Side-chain requirements of a minibinder for a flavin reductase-like domain

The starting design was a largely helical minibinder of 72 residues for which no reliable placement on the target was found. The target was a flavin reductase-like domain protein from an unclassified member of the Bacteroidota. All structures and binding effects described here were computed, and none was measured experimentally.

Target sequence: MKRIHDFEALASRYRANLINSIPGFKSVSLVGTVNENGVENLAIFNSFFHIGANPPLLGMVFRPEGEVERHTLENIRKTGCYTINHLNKDIVVKAHHTGAKFPSDTSEFKACGLTPWYSSTHSAPYVMESSIRIGMKLQSEMPVAANNTLILIGAVTEIWLSEDFLSEDGFVDLALAGTLAGSNLDAYYEASKLVRLSYPKPDAIPSQI

Starting binder sequence: SEAARNVVGLSPYLLLIILKDPGSLKNMDLSEEEKAVARRLVEFARREGFDPNDPAFRVADATEAFARAELG

Computed backbone of the complex, before any changes:
């Protein structure tokens, strides 16, 4: 077993890779937005989490130094709308490319070869090539003073997915959908489902469901 | 028609996308009847001089004028 401490003494890139990879497998997705002039934006984000099912809330993290992230945040603040689009193996390279600093008047959809898709009931573009697409409305913002990050909370307004991935109890099989997980800012993983288990009780061994 | 009411009732942002880039209609969750109405809206806006690239353009102006012509 190796102990790592004194993080300020680590080389900056080494510390970044270490800290960005130790949280475990991360939810990574593309975020679609549009500005008031109809210019579409698309950017990869690697820190998503659920907050609760009722009301249905998801969170995401914006870093203070991210120039690409600022365009997404500006659009969300102005329009109140965005999309979260799962990655898959067919688009992962294109999705990764959206993290580059493209000119502000360039849509990453066009620049990275991804196709905007619109629901009639949502104002922000989805990614057509994504198998699970989530429509979001801005709920609130929570600043983190310690490192000037921002936690953005959104309400889920609609979900687009194939019925093939959706179980009768509402469970979405992400492995069957081919949804990728991330690590660090540059590693992507295919997942397989190990098991689903029954609700845990202190006097019974959980069973497979 | 119901399709015409549905198109006029789309969000201002979606209507702006349609007017600025009509080719985007192929990538929208709209019925073929609704897409046909949206194409008529685009042609109406061009014919009536509504330019979506003009900084003074208001999508509501074009949409309200179209609604009057299409729905009475």
């Amino acid at each position: 077993m190796k102990r790592i401490h004194d993080f300020e003494a680590l080389a900056s890139r080494y510390r970044a890779n270490l800290i960005n990879s130790i949280p475990g497998f991360k939810s990574v997705s593309l975020v679609g937005t549009v500005n008031e002039n109809g210019v579409e934006n698309l950017a990869i984000f690697n820190s998503f989490f659920h907050i609760g099912a009722n009301p249905p809330l998801l969170g995401m993290v914006f870093r203070p130094e991210g120039e690409v992230e600022r365009h997404t945040l500006e659009n969300i603040r102005k329009t109140g709308c965005y999309t979260i689009n799962h990655l898959n193996k067919d688009i992962v390279v294109k999705a990764h490319h959206t993290g580059a600093k493209f000119p502000s008047d360039t849509s990453e959809f066009k620049a990275c070869g991804l196709t905007p898709w619109y629901s009639s009931t949502h104002s922000a573009p989805y990614v057509m090539e994504s198998s699970i697409r989530i429509g979001m409305k801005l709920q609130s913002e929570m600043p983190v003073a310690a490192n000037n990050t921002l936690i953005l909370i959104g309400a889920v307004t609609e979900i687009w997915l194939s019925e093939d991935f959706l179980s009768e109890d509402g469970f979405v099989d992400l492995a069957l959908a081919g949804t990728l997980a991330g690590s660090n800012l540059d590693a992507y993983y295919e997942a397989s489902k190990l098991v689903r288990l029954s609700y845990p009780k202190p006097d019974a061994i959980p069973s497979q469901i | 028609s119901e399709a015409a009411r549905n198109v006029v009732g789309l969000s201002p942002y979606l209507l702006l996308i349609i007017l600025k880039d009509p080719g985007s209609l192929k990538n929208m969750d709209l019925s073929e009847e609704e897409k046909a109405v949206a194409r008529r809206l685009v042609e109406f806006a061009r014919r009536e001089g509504f330019d979506p690239n003009d900084p003074a353009f208001r999508v509501a102006d074009a949409t309200e004028a179209f609604a009057r012509a299409e729905l009475g």

Mutations always refer to the binder, and each design was made from the running best and compared with it.

1. L16→T put a smaller, polar residue in the binder's second helix, where the leucine had no assignable partner. Computed binding went down, and the placement remained uncertain. Threonine suits helices less well than leucine, which may have contributed.

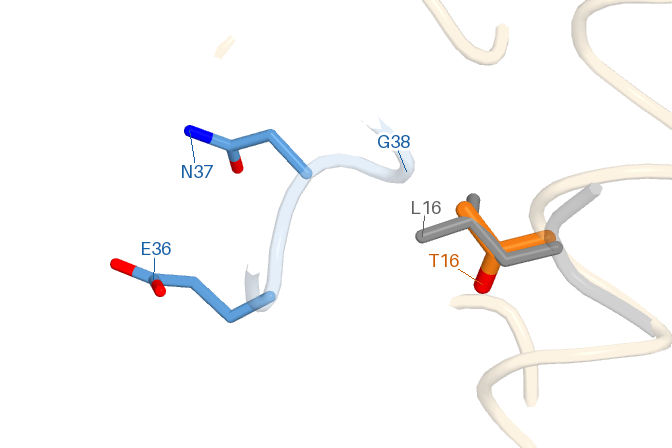
L16→T near target E36, N37 and G38, with the old side chain in gray, the new one in orange and target residues in blue. In every panel, a dashed line is a polar contact in that particular model; the description keeps to bonds found in a majority of the models.

2. L16→A and I17→R shortened one side chain and gave its neighbour a positive charge, neither having had defined contacts. Computed binding was about the same. The binder still lacked a settled position, and the starting design was kept.

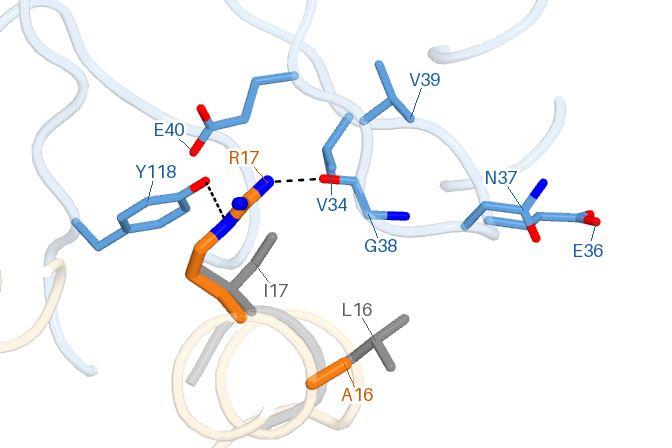
L16→A and I17→R with target V34, E36 to E40 and Y118.

3. N27→F and D29→W introduced aromatic rings in the third helix and the loop after it, again at positions without known partners. The pair was disfavored by the calculation. No dependable interface emerged to explain the loss or assign it to either mutation.

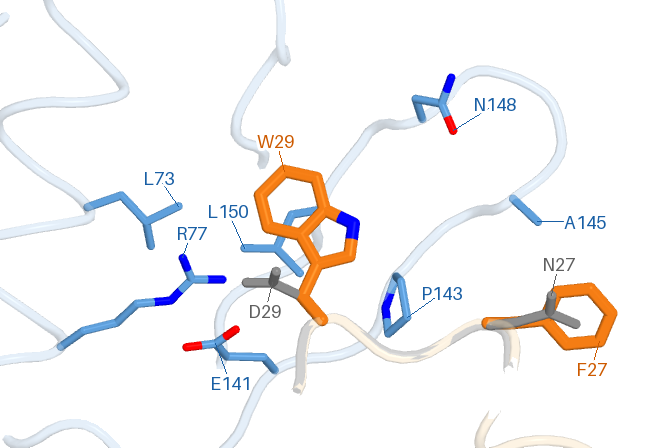
N27→F and D29→W near target L73, R77, E141 and P143, with the old binder superimposed on the new pose.

4. I17→R was made alone, replacing an isoleucine with no established contacts. This design was predicted to bind more tightly and became the running best. It took up a defined position, in which R17 formed a salt bridge with target E40, donated a hydrogen bond to the backbone of G38 and lay against Y118. Arginine probably suited the site by offering reach, charge and hydrogen-bond donors together. Design 2 differed only by L16→A, so that mutation had apparently cancelled the gain.

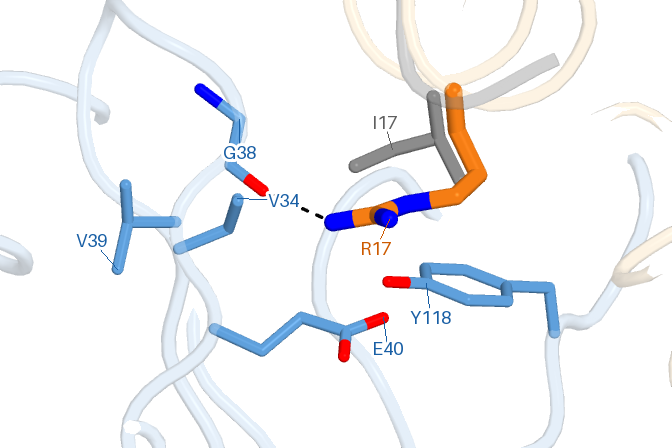
I17→R with target V34, G38, V39, E40 and Y118.

5. N27→I replaced an asparagine that now rested on target W117 and M128 and shared a main-chain hydrogen bond with Y118. Computed binding fell sharply, and the placement became unreliable. Although the neighbours were hydrophobic, the asparagine may have been needed to shape the binder's backbone.

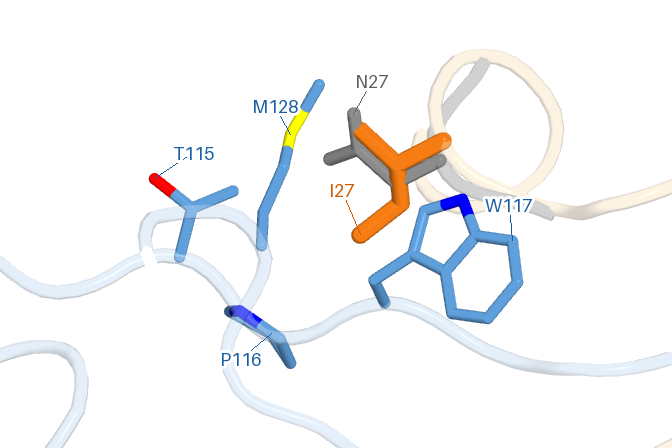
N27→I near target T115, P116, W117 and M128, with the variant overlaid on the earlier pose.

6. N27→Y offered a ring at the same contact with target W117 and M128. The design was expected to be a much weaker binder. It had no settled position, suggesting that any aromatic packing could not replace the small amide.

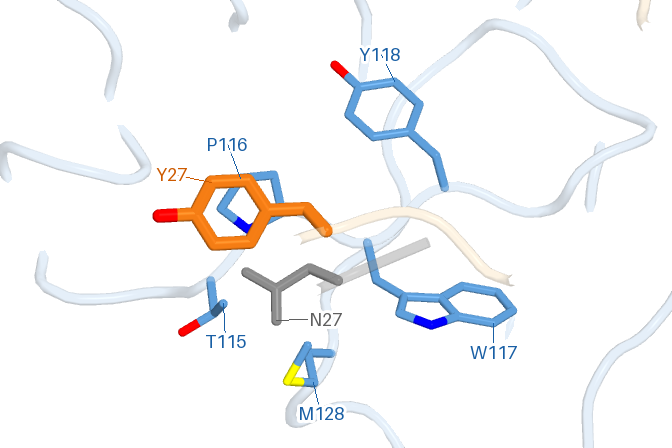
N27→Y with target T115 to Y118 and M128.

7. R17→L removed the side chain that engaged target G38, E40 and Y118. The calculation strongly disfavored it, and the defined interface disappeared. Like the original isoleucine, leucine could supply neither a salt bridge nor a side-chain hydrogen bond, which likely explained the loss.

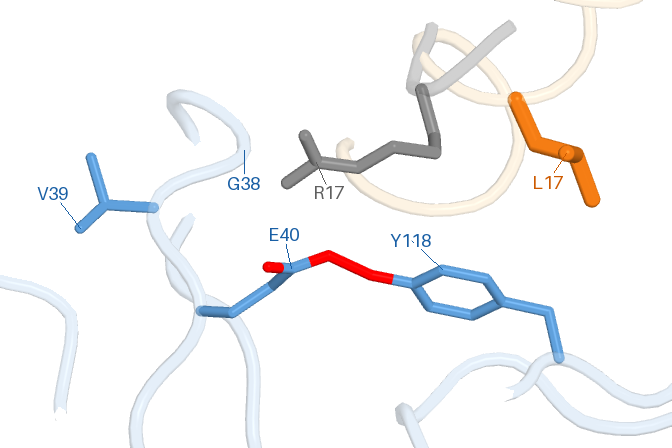
R17→L with target G38, V39, E40 and Y118.

8. N27→L exchanged the asparagine beside target W117 and M128 for a nonpolar residue of similar shape. It was far inferior by the score, with no trustworthy placement. This pointed to the amide's polarity or backbone preferences as mattering beyond size alone.

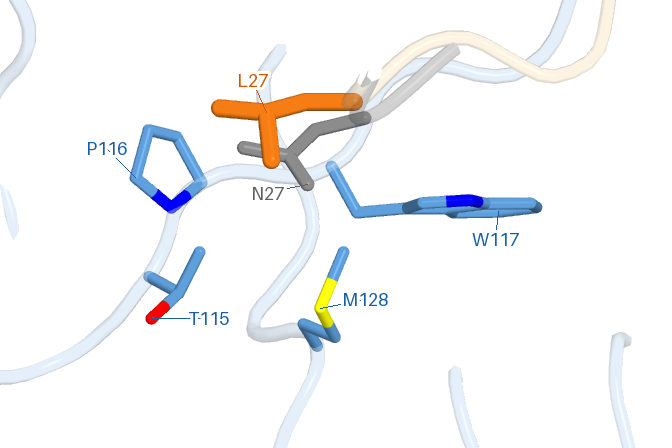
N27→L with target T115, P116, W117 and M128.

9. L16→F enlarged a side chain that only grazed target E36, N37 and G38. Computed binding dropped steeply, and the binder's position became uncertain. Since alanine and threonine had also fared poorly, leucine may have offered the best balance of size and helix support.

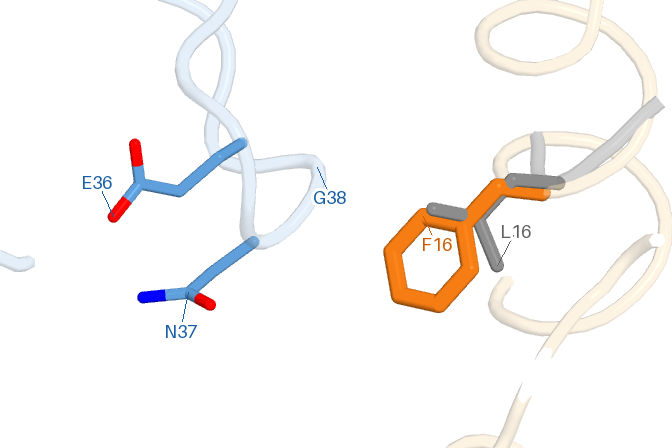
L16→F with target E36, N37 and G38.

10. D61→R reversed a charge in the fifth helix, at a position with no persistent target contact. The score was essentially unchanged, and the mutation was not kept. The arginine found no partner either, consistent with a site away from the interface.

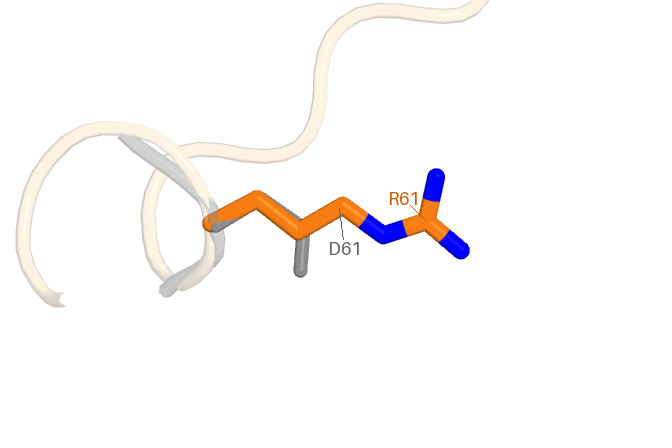
D61→R, with no target residue near enough to be drawn.

11. N27→P constrained the backbone where the asparagine met target W117, Y118 and M128. The design was predicted to bind far more weakly and could not be placed reliably. Proline, like the other replacements, lacked the side-chain amide, and its ring may also have disturbed the main-chain pairing with Y118.

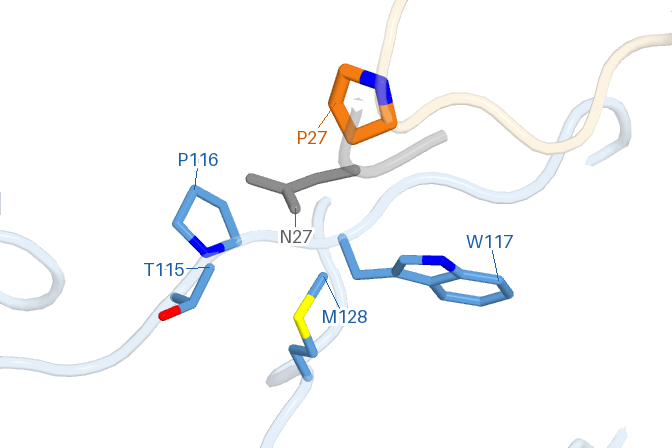
N27→P with target T115, P116, W117 and M128.

12. K20→R kept the charge of a second-helix lysine that was hydrogen-bonded to the backbone of target N37. Computed binding went down greatly, and the defined pose was lost. The broader guanidinium group perhaps fitted this loop less well than lysine's compact tip.

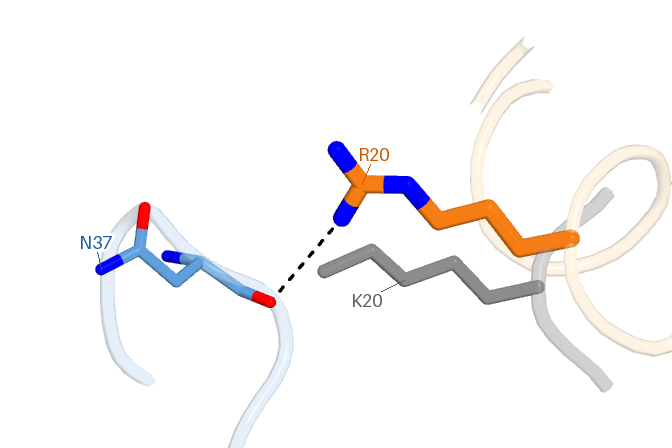
K20→R with target N37.

13. L10→K charged a loop position whose leucine lay against target S120. A much weaker binder was expected, and its placement was unresolved. The contact may have depended on leucine's particular nonpolar shape.

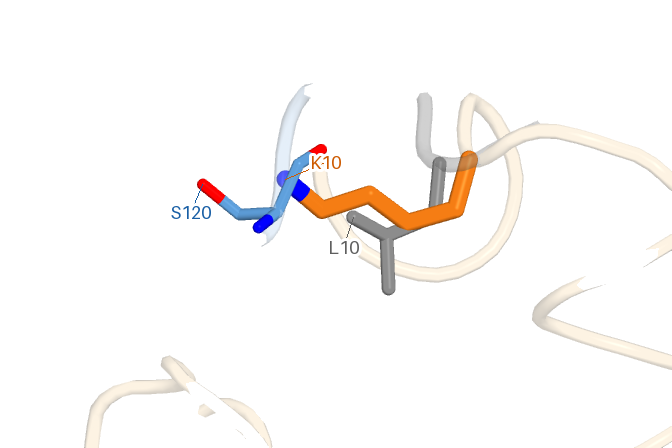
L10→K with target S120.

14. L10→I and K20→R altered the contacts with target S120 and N37, respectively. Together they were heavily disfavored by the calculation and left no dependable interface. K20→R had been very damaging alone, so the effect of isoleucine could not be judged.

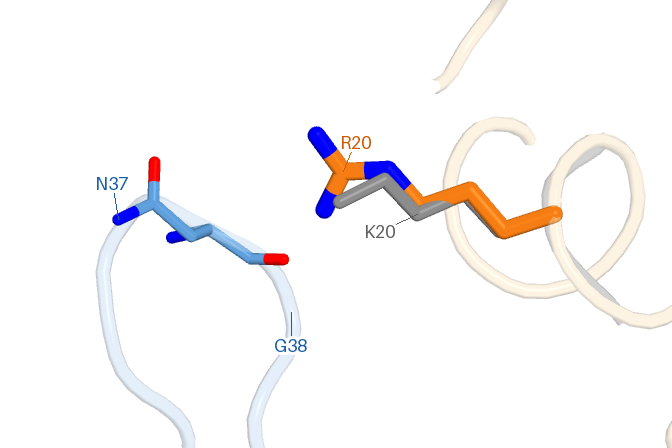
K20→R near target N37 and G38, with the variant superimposed on the earlier pose.

15. L14→V shortened a second-helix leucine that sat against target Y118 and S120. The design was predicted to bind much more weakly and lost its defined position. Valine probably fell short of these partners, and its branching close to the backbone is also less suited to a helix.

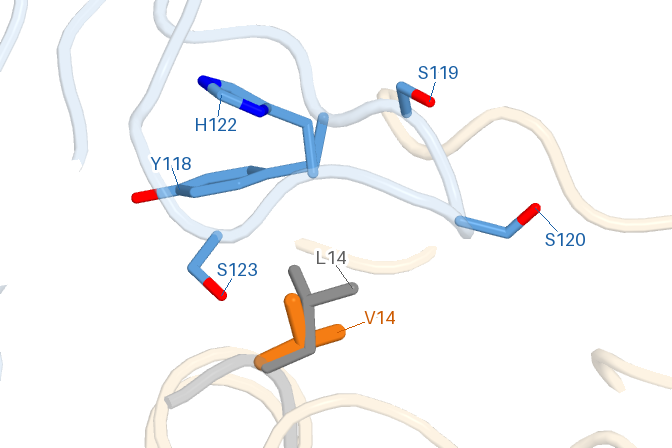
L14→V near target Y118, S119, S120, H122 and S123, with the variant overlaid on the earlier pose.

16. L14→V was combined with E64→Q, changing both the contact with target Y118 and S120 and a fifth-helix glutamate that had no lasting partner. The pair was far inferior by the score, again without a settled pose. Neutralizing E64 evidently did not compensate for the valine.

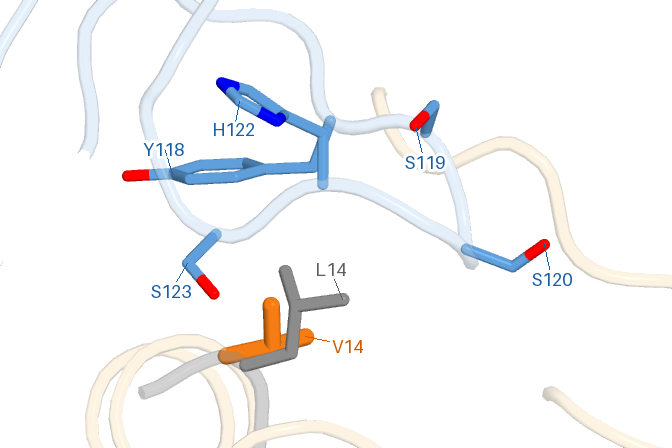
L14→V with target Y118, S119, S120, H122 and S123.

17. D29→T replaced a loop aspartate that lay against target W117 and W160 and shared a main-chain hydrogen bond with Y118. Computed binding went up greatly, making this the running best. T29 kept those interactions, added contact with S119 and formed hydrogen bonds to both the backbone and side chain of S120. Threonine likely avoided burying a charge beside the tryptophans while offering a hydroxyl to the serine loop.

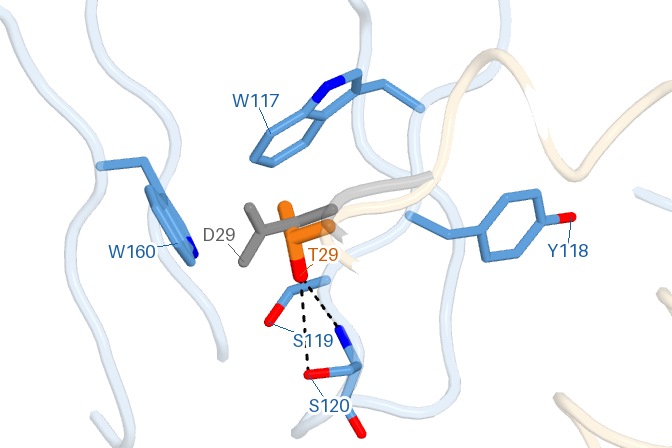
D29→T with target W117 to S120 and W160.

18. P12→K and Y13→L changed the start of the second helix, where the proline had no steady partner and the tyrosine touched target V34, T79 and S123. The calculation favored the pair, and both were kept. L13 retained T79 and S123 and exchanged V34 for E36, while K12 made no stable contact. Leucine may have fitted better, or lysine may have altered the helix, but the two effects were not separated.

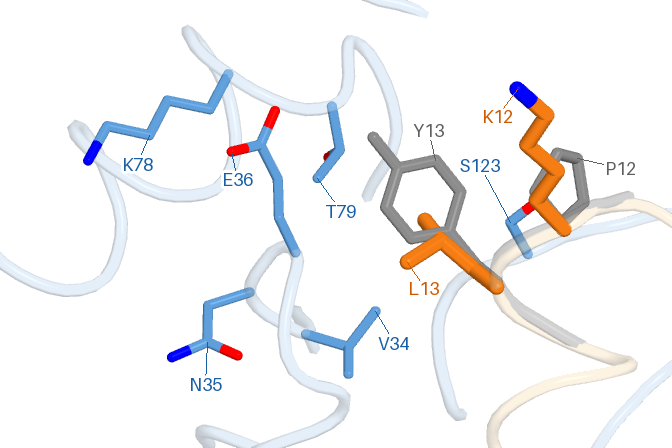
P12→K and Y13→L with target V34, N35, E36, K78, T79 and S123.

The best design overall was design 18, carrying P12→K, Y13→L, I17→R and D29→T. It was far superior to the start by the score, and its interface was predicted with confidence.

Final binder sequence: SEAARNVVGLSKLLLLRILKDPGSLKNMTLSEEEKAVARRLVEFARREGFDPNDPAFRVADATEAFARAELG

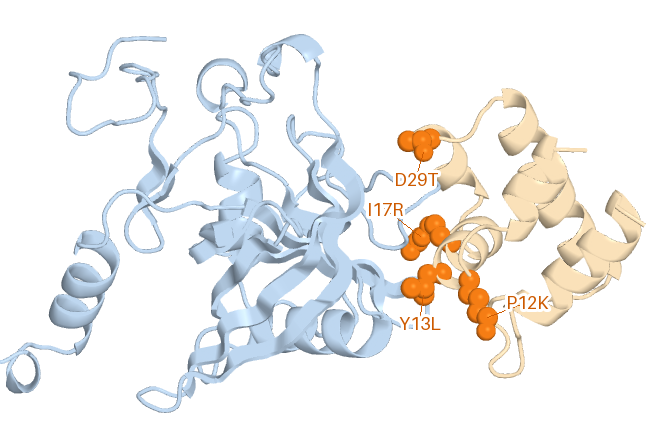
The final complex, with the target in pale blue, the binder in pale orange and side chains that differ from the start as orange spheres.

The predictions favored a binder that engaged two neighbouring stretches of the target. Along target E36 to E40, they favored arginine at binder position 17, pairing with E40 and hydrogen-bonding to the G38 backbone and, in the final model, to Y118. Lysine at 20 bonded to the N37 backbone, and leucine at 16 rested on the same residue.

Along target W117 to S123, binder residues 27 to 29 lay against the loop, with main-chain hydrogen bonds from 27 and 29 to Y118. Asparagine was preferred at 27, and a small, neutral threonine at 29, beside W117 and W160, where its bond to the S120 backbone persisted in the final model. Leucines at 10 and 14 covered S120, with L14 also meeting Y118. Binder S11 and L13 touched S123 and M28 touched Y118, although none of these was varied alone.

The calculations argued against nonpolar residues at 17, hydrophobic or aromatic replacements at 27, aspartate or added bulk at 29 (the latter tested only in a pair), and lysine at 10. Even modest exchanges were disfavored at 14, 16 and 20, while charge changes away from the interface brought no predicted benefit.